# Side-chain swaps in an antibody against a BolA family regulator

An arginine stands on a helix of the target, a BolA family transcriptional regulator, among leucine, alanine, histidine and phenylalanine neighbours. Arginine can offer a partner both a hydrocarbon stem and a charged tip that donates hydrogen bonds.

Target sequence: MSSAPNPRVALIQAALQGLAPVSLDVVDESHKHAGHEGARDGRGHFAVDIVSEVFAGLAPLARHRRVFAAVGSLMQTDIHALSIKARTPAEAGL

Starting antibody Fv: VH: QVQLVQSGAEVKKPGASVKVSCKASGYTFTLPYLHWVRQAPGQGLEWMGYIFALANYIKYNEKFKGKATMTSDTSASTAYMELSSLRSDDTAVYYCARDYDENVALAYWGQGTTVTVSS VL: DIVMTQSPSTLSASVGDRVTITCKASQSINKHLAWYQQKPGKAPKLLISDATSLQSGVPSRFSGSGSGTEFTLTISSLQPDDFATYFCQQYKDHPFTFGQGTKLEIK

Modelled complex:
Amino acid sequence: MSSAPNPRVALIQAALQGLAPVSLDVVDESHKHAGHEGARDGRGHFAVDIVSEVFAGLAPLARHRRVFAAVGSLMQTDIHALSIKARTPAEAGL
Amino acid sequence: QVQLVQSGAEVKKPGASVKVSCKASGYTFTLPYLHWVRQAPGQGLEWMGYIFALANYIKYNEKFKGKATMTSDTSASTAYMELSSLRSDDTAVYYCARDYDENVALAYWGQGTTVTVSS
Amino acid sequence: DIVMTQSPSTLSASVGDRVTITCKASQSINKHLAWYQQKPGKAPKLLISDATSLQSGVPSRFSGSGSGTEFTLTISSLQPDDFATYFCQQYKDHPFTFGQGTKLEIK
């Protein structure tokens, strides 16, 4: 969990509100990927742990597509890579 | 109308490489996952991996890491798979395929590209 | 890897027969399973997704059932056009493995 504001994390968190998450954790992992081609263009690497009922009945790749659609143009401007853990509240024990 | 049209058959010698193309039309190229599946003569289907061009994300079946390289050119709506250091057991039909909607099963398939590696 | 095991490997049947093909997963895949039909020289064709959902344009004599680790594809009344090889595939976890195939031969 970041101890300081991160503007890209905040942008991703705001974009993902469209999925009505009951739990959302976004971590900037860009330091683990410095030197990658995407890092050369200033875009970062992020991990998302999101819990939402919108994932009910969806296979993992379908859940990932919903997350990618929600982050939208950030994939072109701010995100080089996105690692996703997407669960329903039931799956997360909520 | 969704279509996936693959490059033509290739005959290669061991040690060479080959690059198979899959040109997509009738949909936004970056939105679905585009998979590669191989089928050796008389054998079943084997999932090789996929590319998700929107996220610049590629996942390989570990069996094919180092053998296959998947790329795409979004401006040409074309995916590529390169096979390196070809061996006779790389002889197969190679398919590209994409998912459909919320259903990530492979609803659309290219016609296949036969790669023959003669010893 | 999740191993998908189909049975039988080869099945001979007559037009009009009820045919059942079984696919067993080595661990639970919930309902994230597809069935494909492949005719010689052609790409596979998706028949059923999510274990039970029939694809548009697929004849209603095809049906799927099961969840967890055991799944079946049923053809209620076999037609000559159904001669083909059938594959299951799981898409729960990477790698997205196929079953080895079941060749359906019409007597």
């Amino acid at each position: 969990m970041s101890s300081a504001p991160n503007p890209r994390v905040a942008l991703i968190q705001a974009a993902l509100q469209g999925l009505a998450p009951v739990s959302l954790d976004v971590v900037d992992e860009s330091h683990k990927h410095a030197g990658h081609e995407g890092a050369r263009d200033g875009r970062g690497h992020f991990a998302v742990d999101i819990v939402s009922e919108v994932f009910a009945g969806l296979a993992p790749l379908a859940r990932h597509r919903r997350v990618f659609a929600a982050v939208g143009s950030l994939m072109q401007t701010d995100i080089h890579a996105l690692s996703i853990k997407a669960r329903t509240p039931a799956e997360a024990g909520l | 109308q969704v279509q996936l049209v693959q490059s033509g058959a290739e005959v290669k010698k061991p040690g060479a490489s080959v690059k198979v193309s899959c040109k997509a039309s009738g949909y936004t190229f970056t939105l679905p996952y585009l998979h590669w599946v191989r089928q050796a003569p008389g054998q079943g289907l084997e999932w090789m991996g996929y590319i998700f061009a929107l996220a610049n994300y590629i996942k390989y079946n570990e069996k094919f890491k180092g053998k296959a390289t998947m790329t795409s050119d979004t401006s040409a709506s074309t995916a590529y798979m390169e096979l390196s250091s070809l061996r006779s057991d790389d002889t197969a039909v190679y398919y590209c395929a994409r998912d459909y909607d919320e259903n990530v099963a492979l609803a659309y398939w290219g016609q296949g590209t036969t790669v023959t590696v003669s010893s | 890897d999740i191993v998908m095991t189909q049975s039988p490997s080869t099945l001979s049947a007559s037009v009009g027969d009820r045919v059942t093909i079984t696919c067993k997963a080595s661990q639970s895949i919930n309902k994230h399973l597809a069935w494909y039909q492949q005719k010689p020289g052609k790409a596979p064709k998706l028949l059923i997704s999510d274990a039970t959902s029939l694809q548009s344009g697929v004849p209603s004599r095809f049906s799927g059932s099961g969840s967890g680790t055991e799944f079946t594809l049923t053809i209620s009344s076999l037609q000559p056009d159904d001669f083909a090889t059938y594959f299951c595939q799981q898409y729960k976890d990477h790698p997205f493995t196929f079953g080895q195939g079941t060749k359906l031969e019409i007597k």

HC and LC denote the antibody's heavy and light chains, each numbered sequentially. Every structure and binding verdict here comes from computation, and none from experiment. Each mutant is built on the running best and compared with it.

## 1. HC P32Y

Swapping proline for tyrosine in CDR-H1 is predicted to be damaging. Neither the starting design nor the mutant has a reliably modelled position on the target, so contacts cannot explain the result.

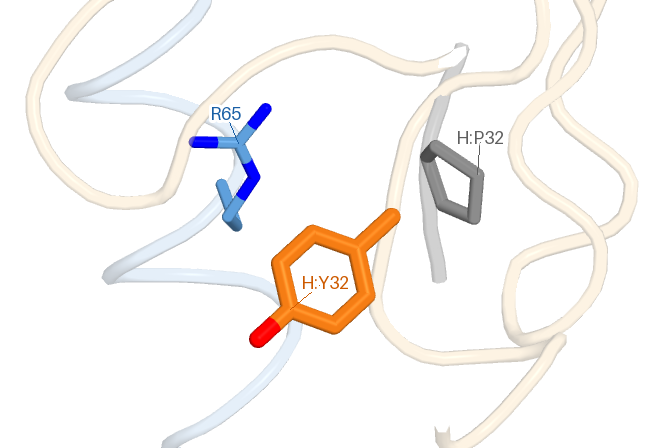
HC P32Y is shown near target R65, with the old side chain in gray, the new one in orange and the target in blue. These views use one predicted model apiece and draw its polar contacts as dashes; the text follows the consensus of the predictions, so the two can differ.

## 2. LC H32T and LC Y91F

This double mutant, altered in CDR-L1 and CDR-L3, is predicted to bind worse. It gives up an imidazole ring and a phenolic hydroxyl, but its placement remains uncertain and neither swap can be blamed alone. The starting design stays the running best.

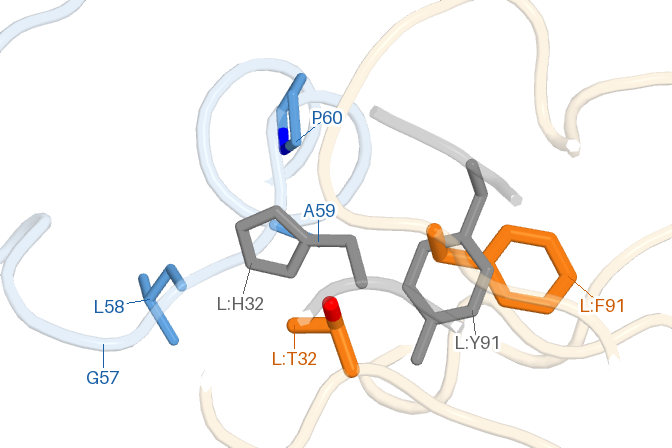
LC H32T and LC Y91F are shown with target G57, L58, A59 and P60.

## 3. HC Y57E

Predicted affinity increases sharply when glutamate replaces this CDR-H2 tyrosine. The antibody now adopts a well-defined position, in which HC E57 hydrogen-bonds to target H64. A carboxylate is a good acceptor for a histidine NH, and may fit where the bulkier ring does not. The swap is carried forward.

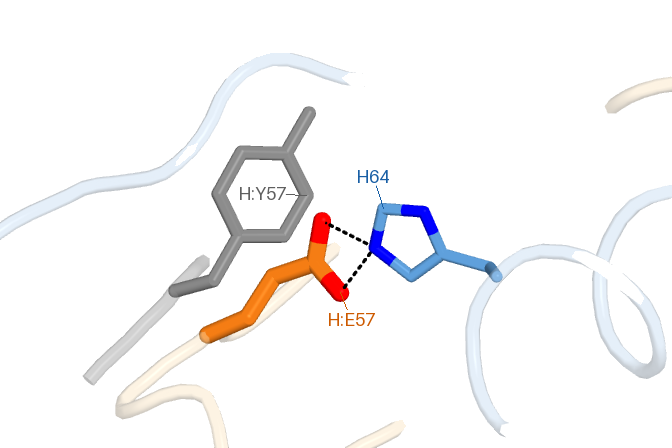
HC Y57E is shown beside target H64.

## 4. HC P32Y

Repeated with HC E57 present, the tyrosine swap underperforms in silico. Both proline and tyrosine only graze target R65, and the differences lie elsewhere. The HC Y100 backbone gains a hydrogen bond to target R65, but HC Y33 loses its bond to the target L61 backbone. Packing also lapses between HC E102 and target R66, and between HC V104 and target A62. Proline, which stays, may help by holding the loop in shape.

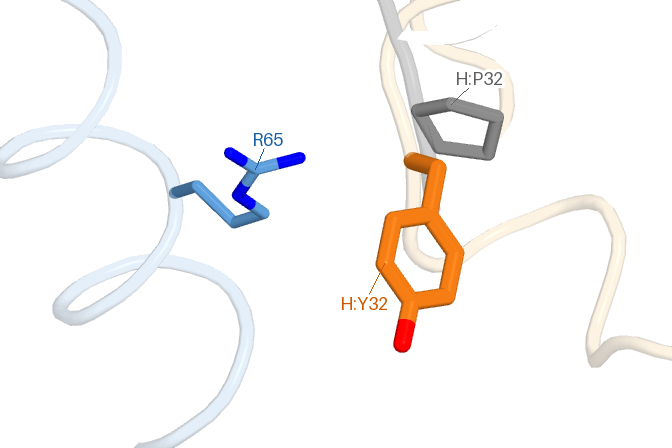
HC P32Y appears alongside target R65.

## 5. HC Y100A and LC K92D

Together, these swaps in CDR-H3 and CDR-L3 are predicted to be advantageous. HC Y100 has no lasting contact with the target, whereas the HC A100 backbone hydrogen-bonds to target R65. LC residue 92 only brushes target P60, whether lysine or aspartate.

Elsewhere, the HC N103 backbone gains a bond to target R65, LC K31 settles against target G57, and LC H32 bonds to that glycine's backbone. HC E102 loses its packing and salt bridge with target R66. The smaller alanine may let CDR-H3 close around target R65, although the effects of the two swaps cannot be separated. Both enter the running best.

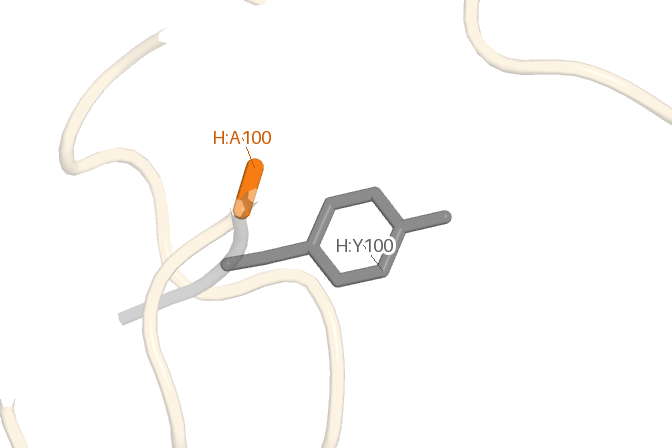
HC Y100A is shown, with no target residue near enough to draw.

## 6. LC D92G

Glycine at this CDR-L3 position is predicted to destabilize the complex. Like aspartate, it scarcely reaches target P60, but LC H32 loses its hydrogen bond to the target G57 backbone. Glycine's flexibility may loosen the neighbouring loops. Aspartate is retained.

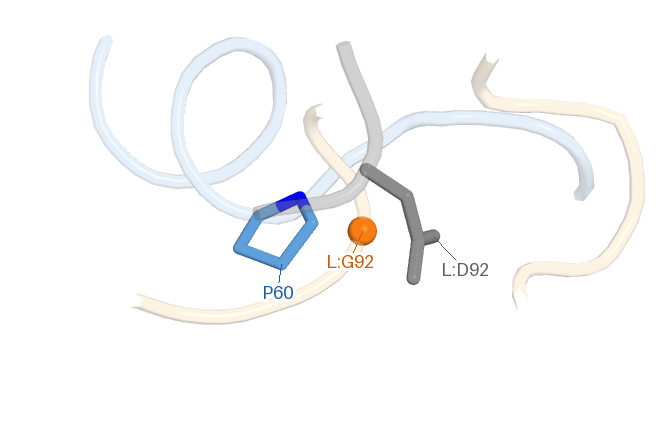
LC D92G is shown near target P60.

## 7. HC D101N

Exchanging this CDR-H3 aspartate for its neutral amide is predicted to be tolerated. The hydrogen bond to target R65 persists, as expected for a bond made by the antibody's backbone. Contacts of HC L54 with target M75 and LC K31 with target G57 disappear at no evident cost. The running best is unchanged.

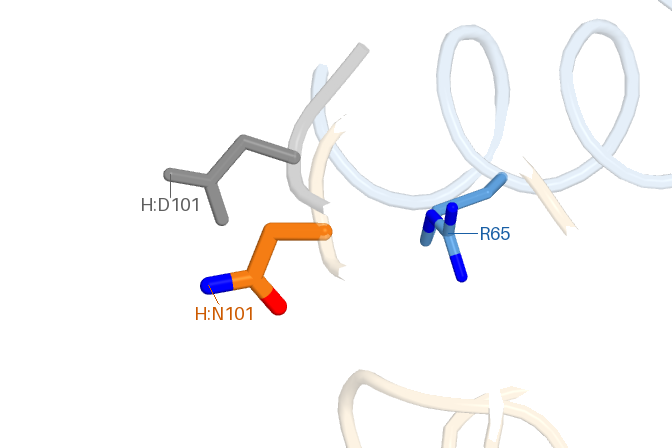
HC D101N is drawn with target R65.

## 8. HC Y33R

Arginine at this CDR-H1 position is predicted to be severely damaging. The tyrosine lies against target L61 and R65 and hydrogen-bonds to the L61 backbone, whereas the mutant cannot be placed with confidence. Removing the ring while bringing a positive charge close to target R65 probably accounts for this. Tyrosine stays.

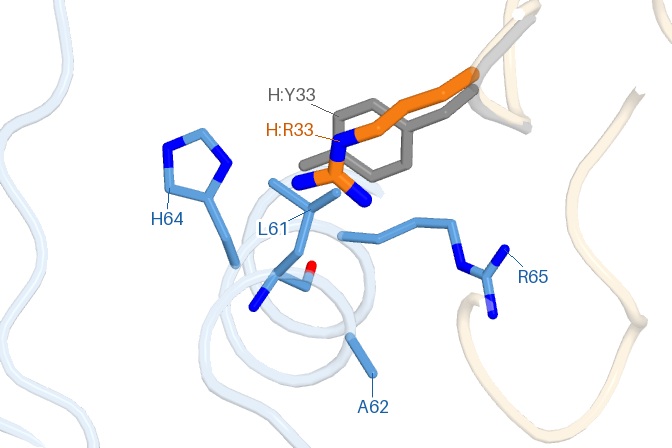
HC Y33R is laid onto the earlier design's pose, among target L61, A62, H64 and R65.

## 9. LC K31L and LC D50Y

Predicted affinity decreases with this pair of swaps in CDR-L1 and CDR-L2. Leucine fails to keep the lysine's contact with target G57. Tyrosine, replacing an aspartate with no steady partner, rests on target L58 and hydrogen-bonds to the target A59 backbone. Meanwhile, HC Y33 loses its packing against target R65. New contacts at the edge may come at the centre's expense, but the responsible swap is unclear, and neither is kept.

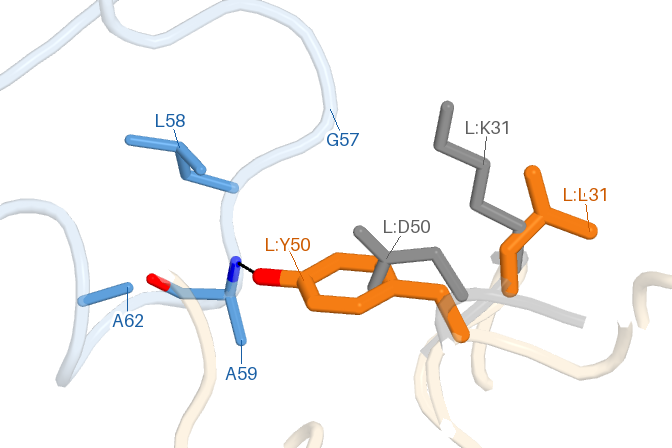
LC K31L and LC D50Y are shown with target G57, L58, A59 and A62.

## 10. LC D50N

Asparagine at this CDR-L2 position leaves predicted affinity about the same. It just reaches target G57, where aspartate makes no lasting contact, and LC K31 ceases to rest on that glycine. The negative charge appears dispensable, but the swap is not adopted.

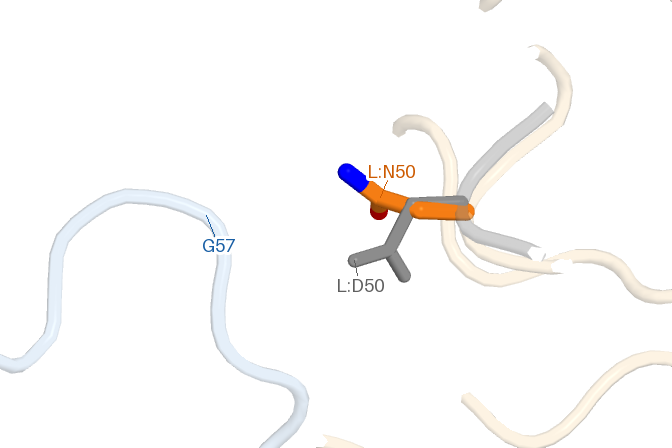
LC D50N appears next to target G57.

## 11. HC Y33W

The tryptophan mutant is predicted to bind worse. Its larger ring keeps contact with target L61 and R65 and extends to H64 and F68, but the tyrosine's hydrogen bond to the target L61 backbone is gone. HC L54, HC V104 and LC K31 also lose their packing against target F68, A62 and G57, respectively. Tyrosine, which is retained, seems to supply a useful hydroxyl without displacing its neighbours.

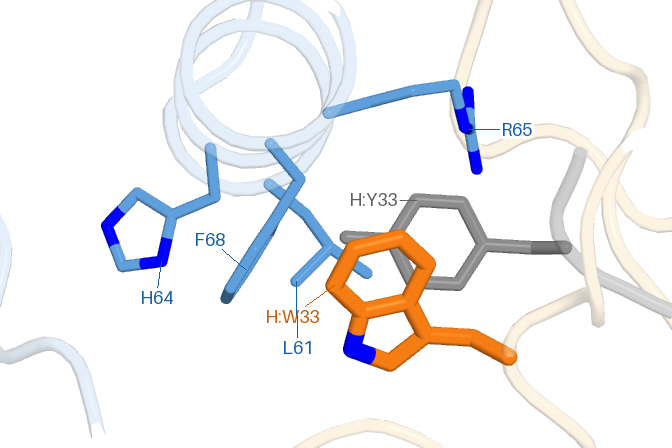
HC Y33W is shown among target L61, H64, R65 and F68.

## 12. HC E102K

This charge reversal in CDR-H3 is predicted to be tolerated. Either side chain only skims target L58, A62 and R65, and the running best already lacks the earlier salt bridge to target R66. Such loose contact probably explains why the charge matters little. Glutamate remains.

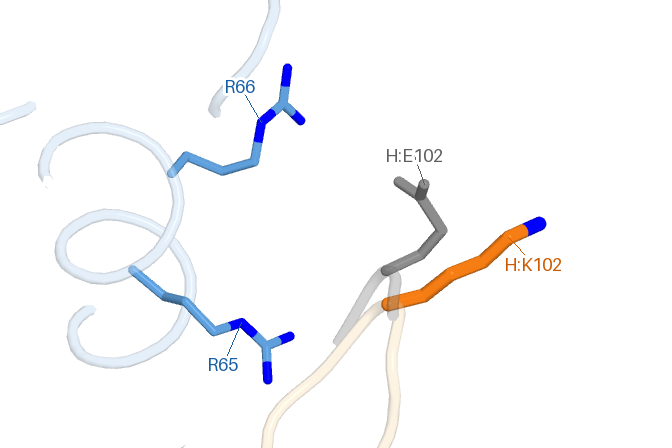
HC E102K is drawn with target R65 and R66.

## 13. HC V104Y

Predicted affinity decreases steeply with tyrosine at this CDR-H3 position. Valine nestles against target L61 and A62, while the mutant has no dependable binding geometry. The space against the helix is probably too shallow for an aromatic ring, and valine is kept.

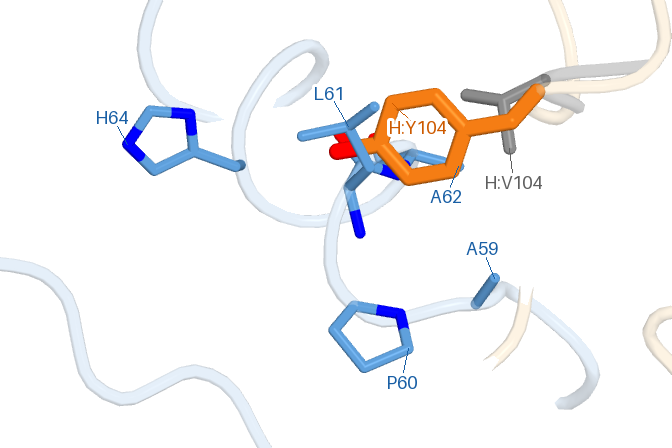
HC V104Y is overlaid on the earlier design's pose, with target A59, P60, L61, A62 and H64.

## 14. HC A100P and LC Y91W

These swaps in CDR-H3 and CDR-L3 are predicted to destabilize the complex greatly. In the running best, the HC A100 backbone bonds to target R65 and LC Y91 lies against target A59. The mutant no longer docks convincingly. Proline could distort the loop, tryptophan could crowd the interface, or both could contribute. The pair is discarded.

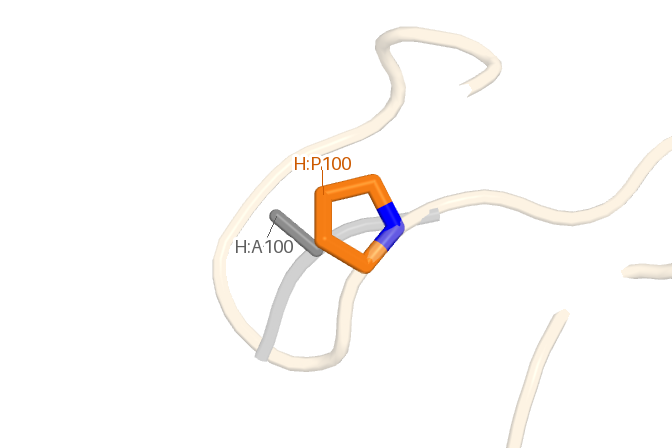
HC A100P is shown, with no target residue within drawing distance.

## 15. HC F52N

With asparagine replacing this CDR-H2 phenylalanine, the mutant underperforms in silico. The ring covers target R65 and F68, whereas asparagine hardly reaches F68. HC Y33 gains contact with target F68 and HC N56 bonds to the target H80 backbone. However, the hydrogen bonds from HC Y33 to target L61 and from HC N103 to target R65 vanish, as does HC L54 packing against target F68. A small polar group seems unable to support this patch, and phenylalanine stays.

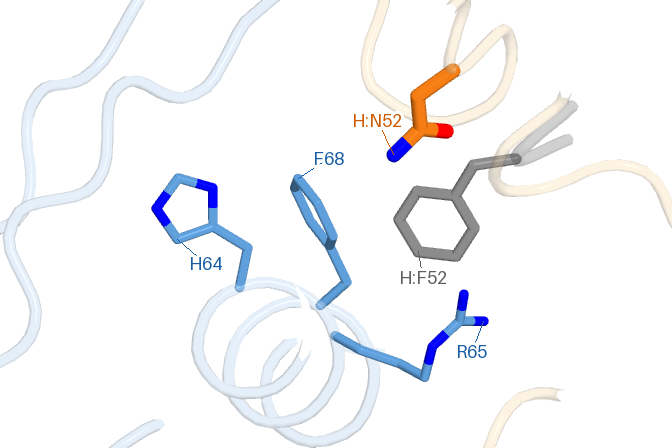
HC F52N is shown with target H64, R65 and F68.

## 16. LC H94L

The mutant with leucine at this CDR-L3 position is predicted to bind far better. Histidine makes no persistent contact, but leucine presses against target L61, plausibly completing a hydrophobic enclosure around it. HC Y33 gains packing against target H64 and a hydrogen bond to the target R65 backbone. The bond between HC E57 and target H64, seen in mutant 3, also reappears. The swap is kept.

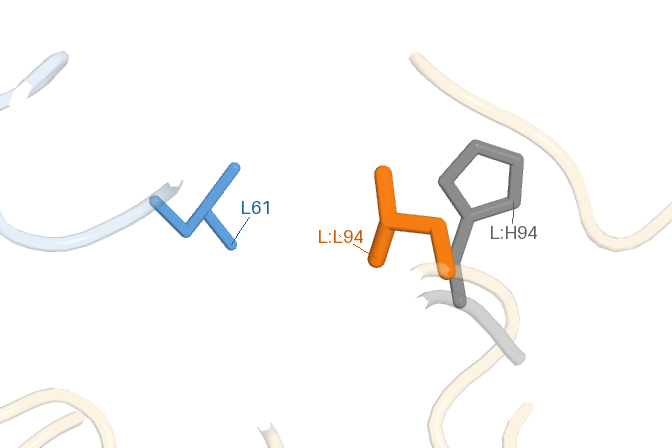
LC H94L is shown beside target L61.

## The resulting design

Mutant 16 is the overall best. It carries HC Y57E, HC Y100A, LC K92D and LC H94L, has a confidently modelled interface, and far outperforms the starting design in silico.

Final sequence: VH: QVQLVQSGAEVKKPGASVKVSCKASGYTFTLPYLHWVRQAPGQGLEWMGYIFALANEIKYNEKFKGKATMTSDTSASTAYMELSSLRSDDTAVYYCARDADENVALAYWGQGTTVTVSS VL: DIVMTQSPSTLSASVGDRVTITCKASQSINKHLAWYQQKPGKAPKLLISDATSLQSGVPSRFSGSGSGTEFTLTISSLQPDDFATYFCQQYDDLPFTFGQGTKLEIK

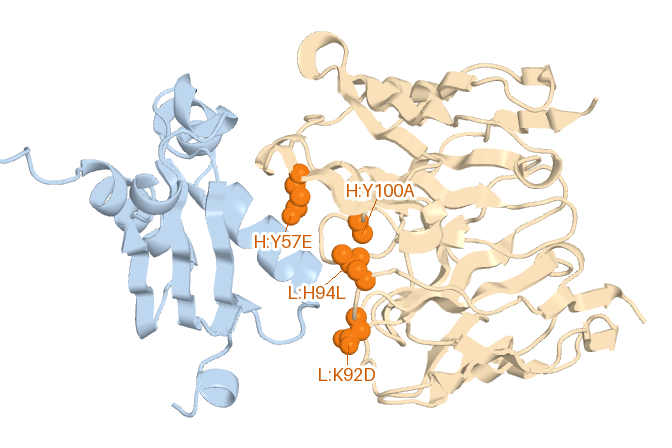
The whole final complex has the target in pale blue, the antibody in pale orange and the side chains that differ from the start as orange spheres.

## What this target wants from a binder

The predictions favor a nonpolar enclosure for target L61, built from HC Y33, HC Y50, HC V104, LC L94 and LC F96. Fit matters here: tyrosine is preferred at HC 33, compact valine at HC 104 and leucine at LC 94. Target F68 anchors another hydrophobic patch, met by the ring of HC F52 along with HC L54 and HC A55.

Target R65 takes a salt bridge from HC D99 and hydrogen bonds from the backbones of HC A100, D101 and N103, suggesting that loop shape matters there. Near target H64, glutamate is strongly favored over tyrosine at HC 57. At the edge, LC H32 bonds to the target backbone at G57 and A59, while LC Y91 rests on A59.

Charge changes are predicted to be tolerated at HC 101, HC 102 and LC 50. The predictions argue against arginine or tryptophan at HC 33, a bulky ring at HC 104, a small polar residue at HC 52, tyrosine in place of HC P32, and glycine at LC 92.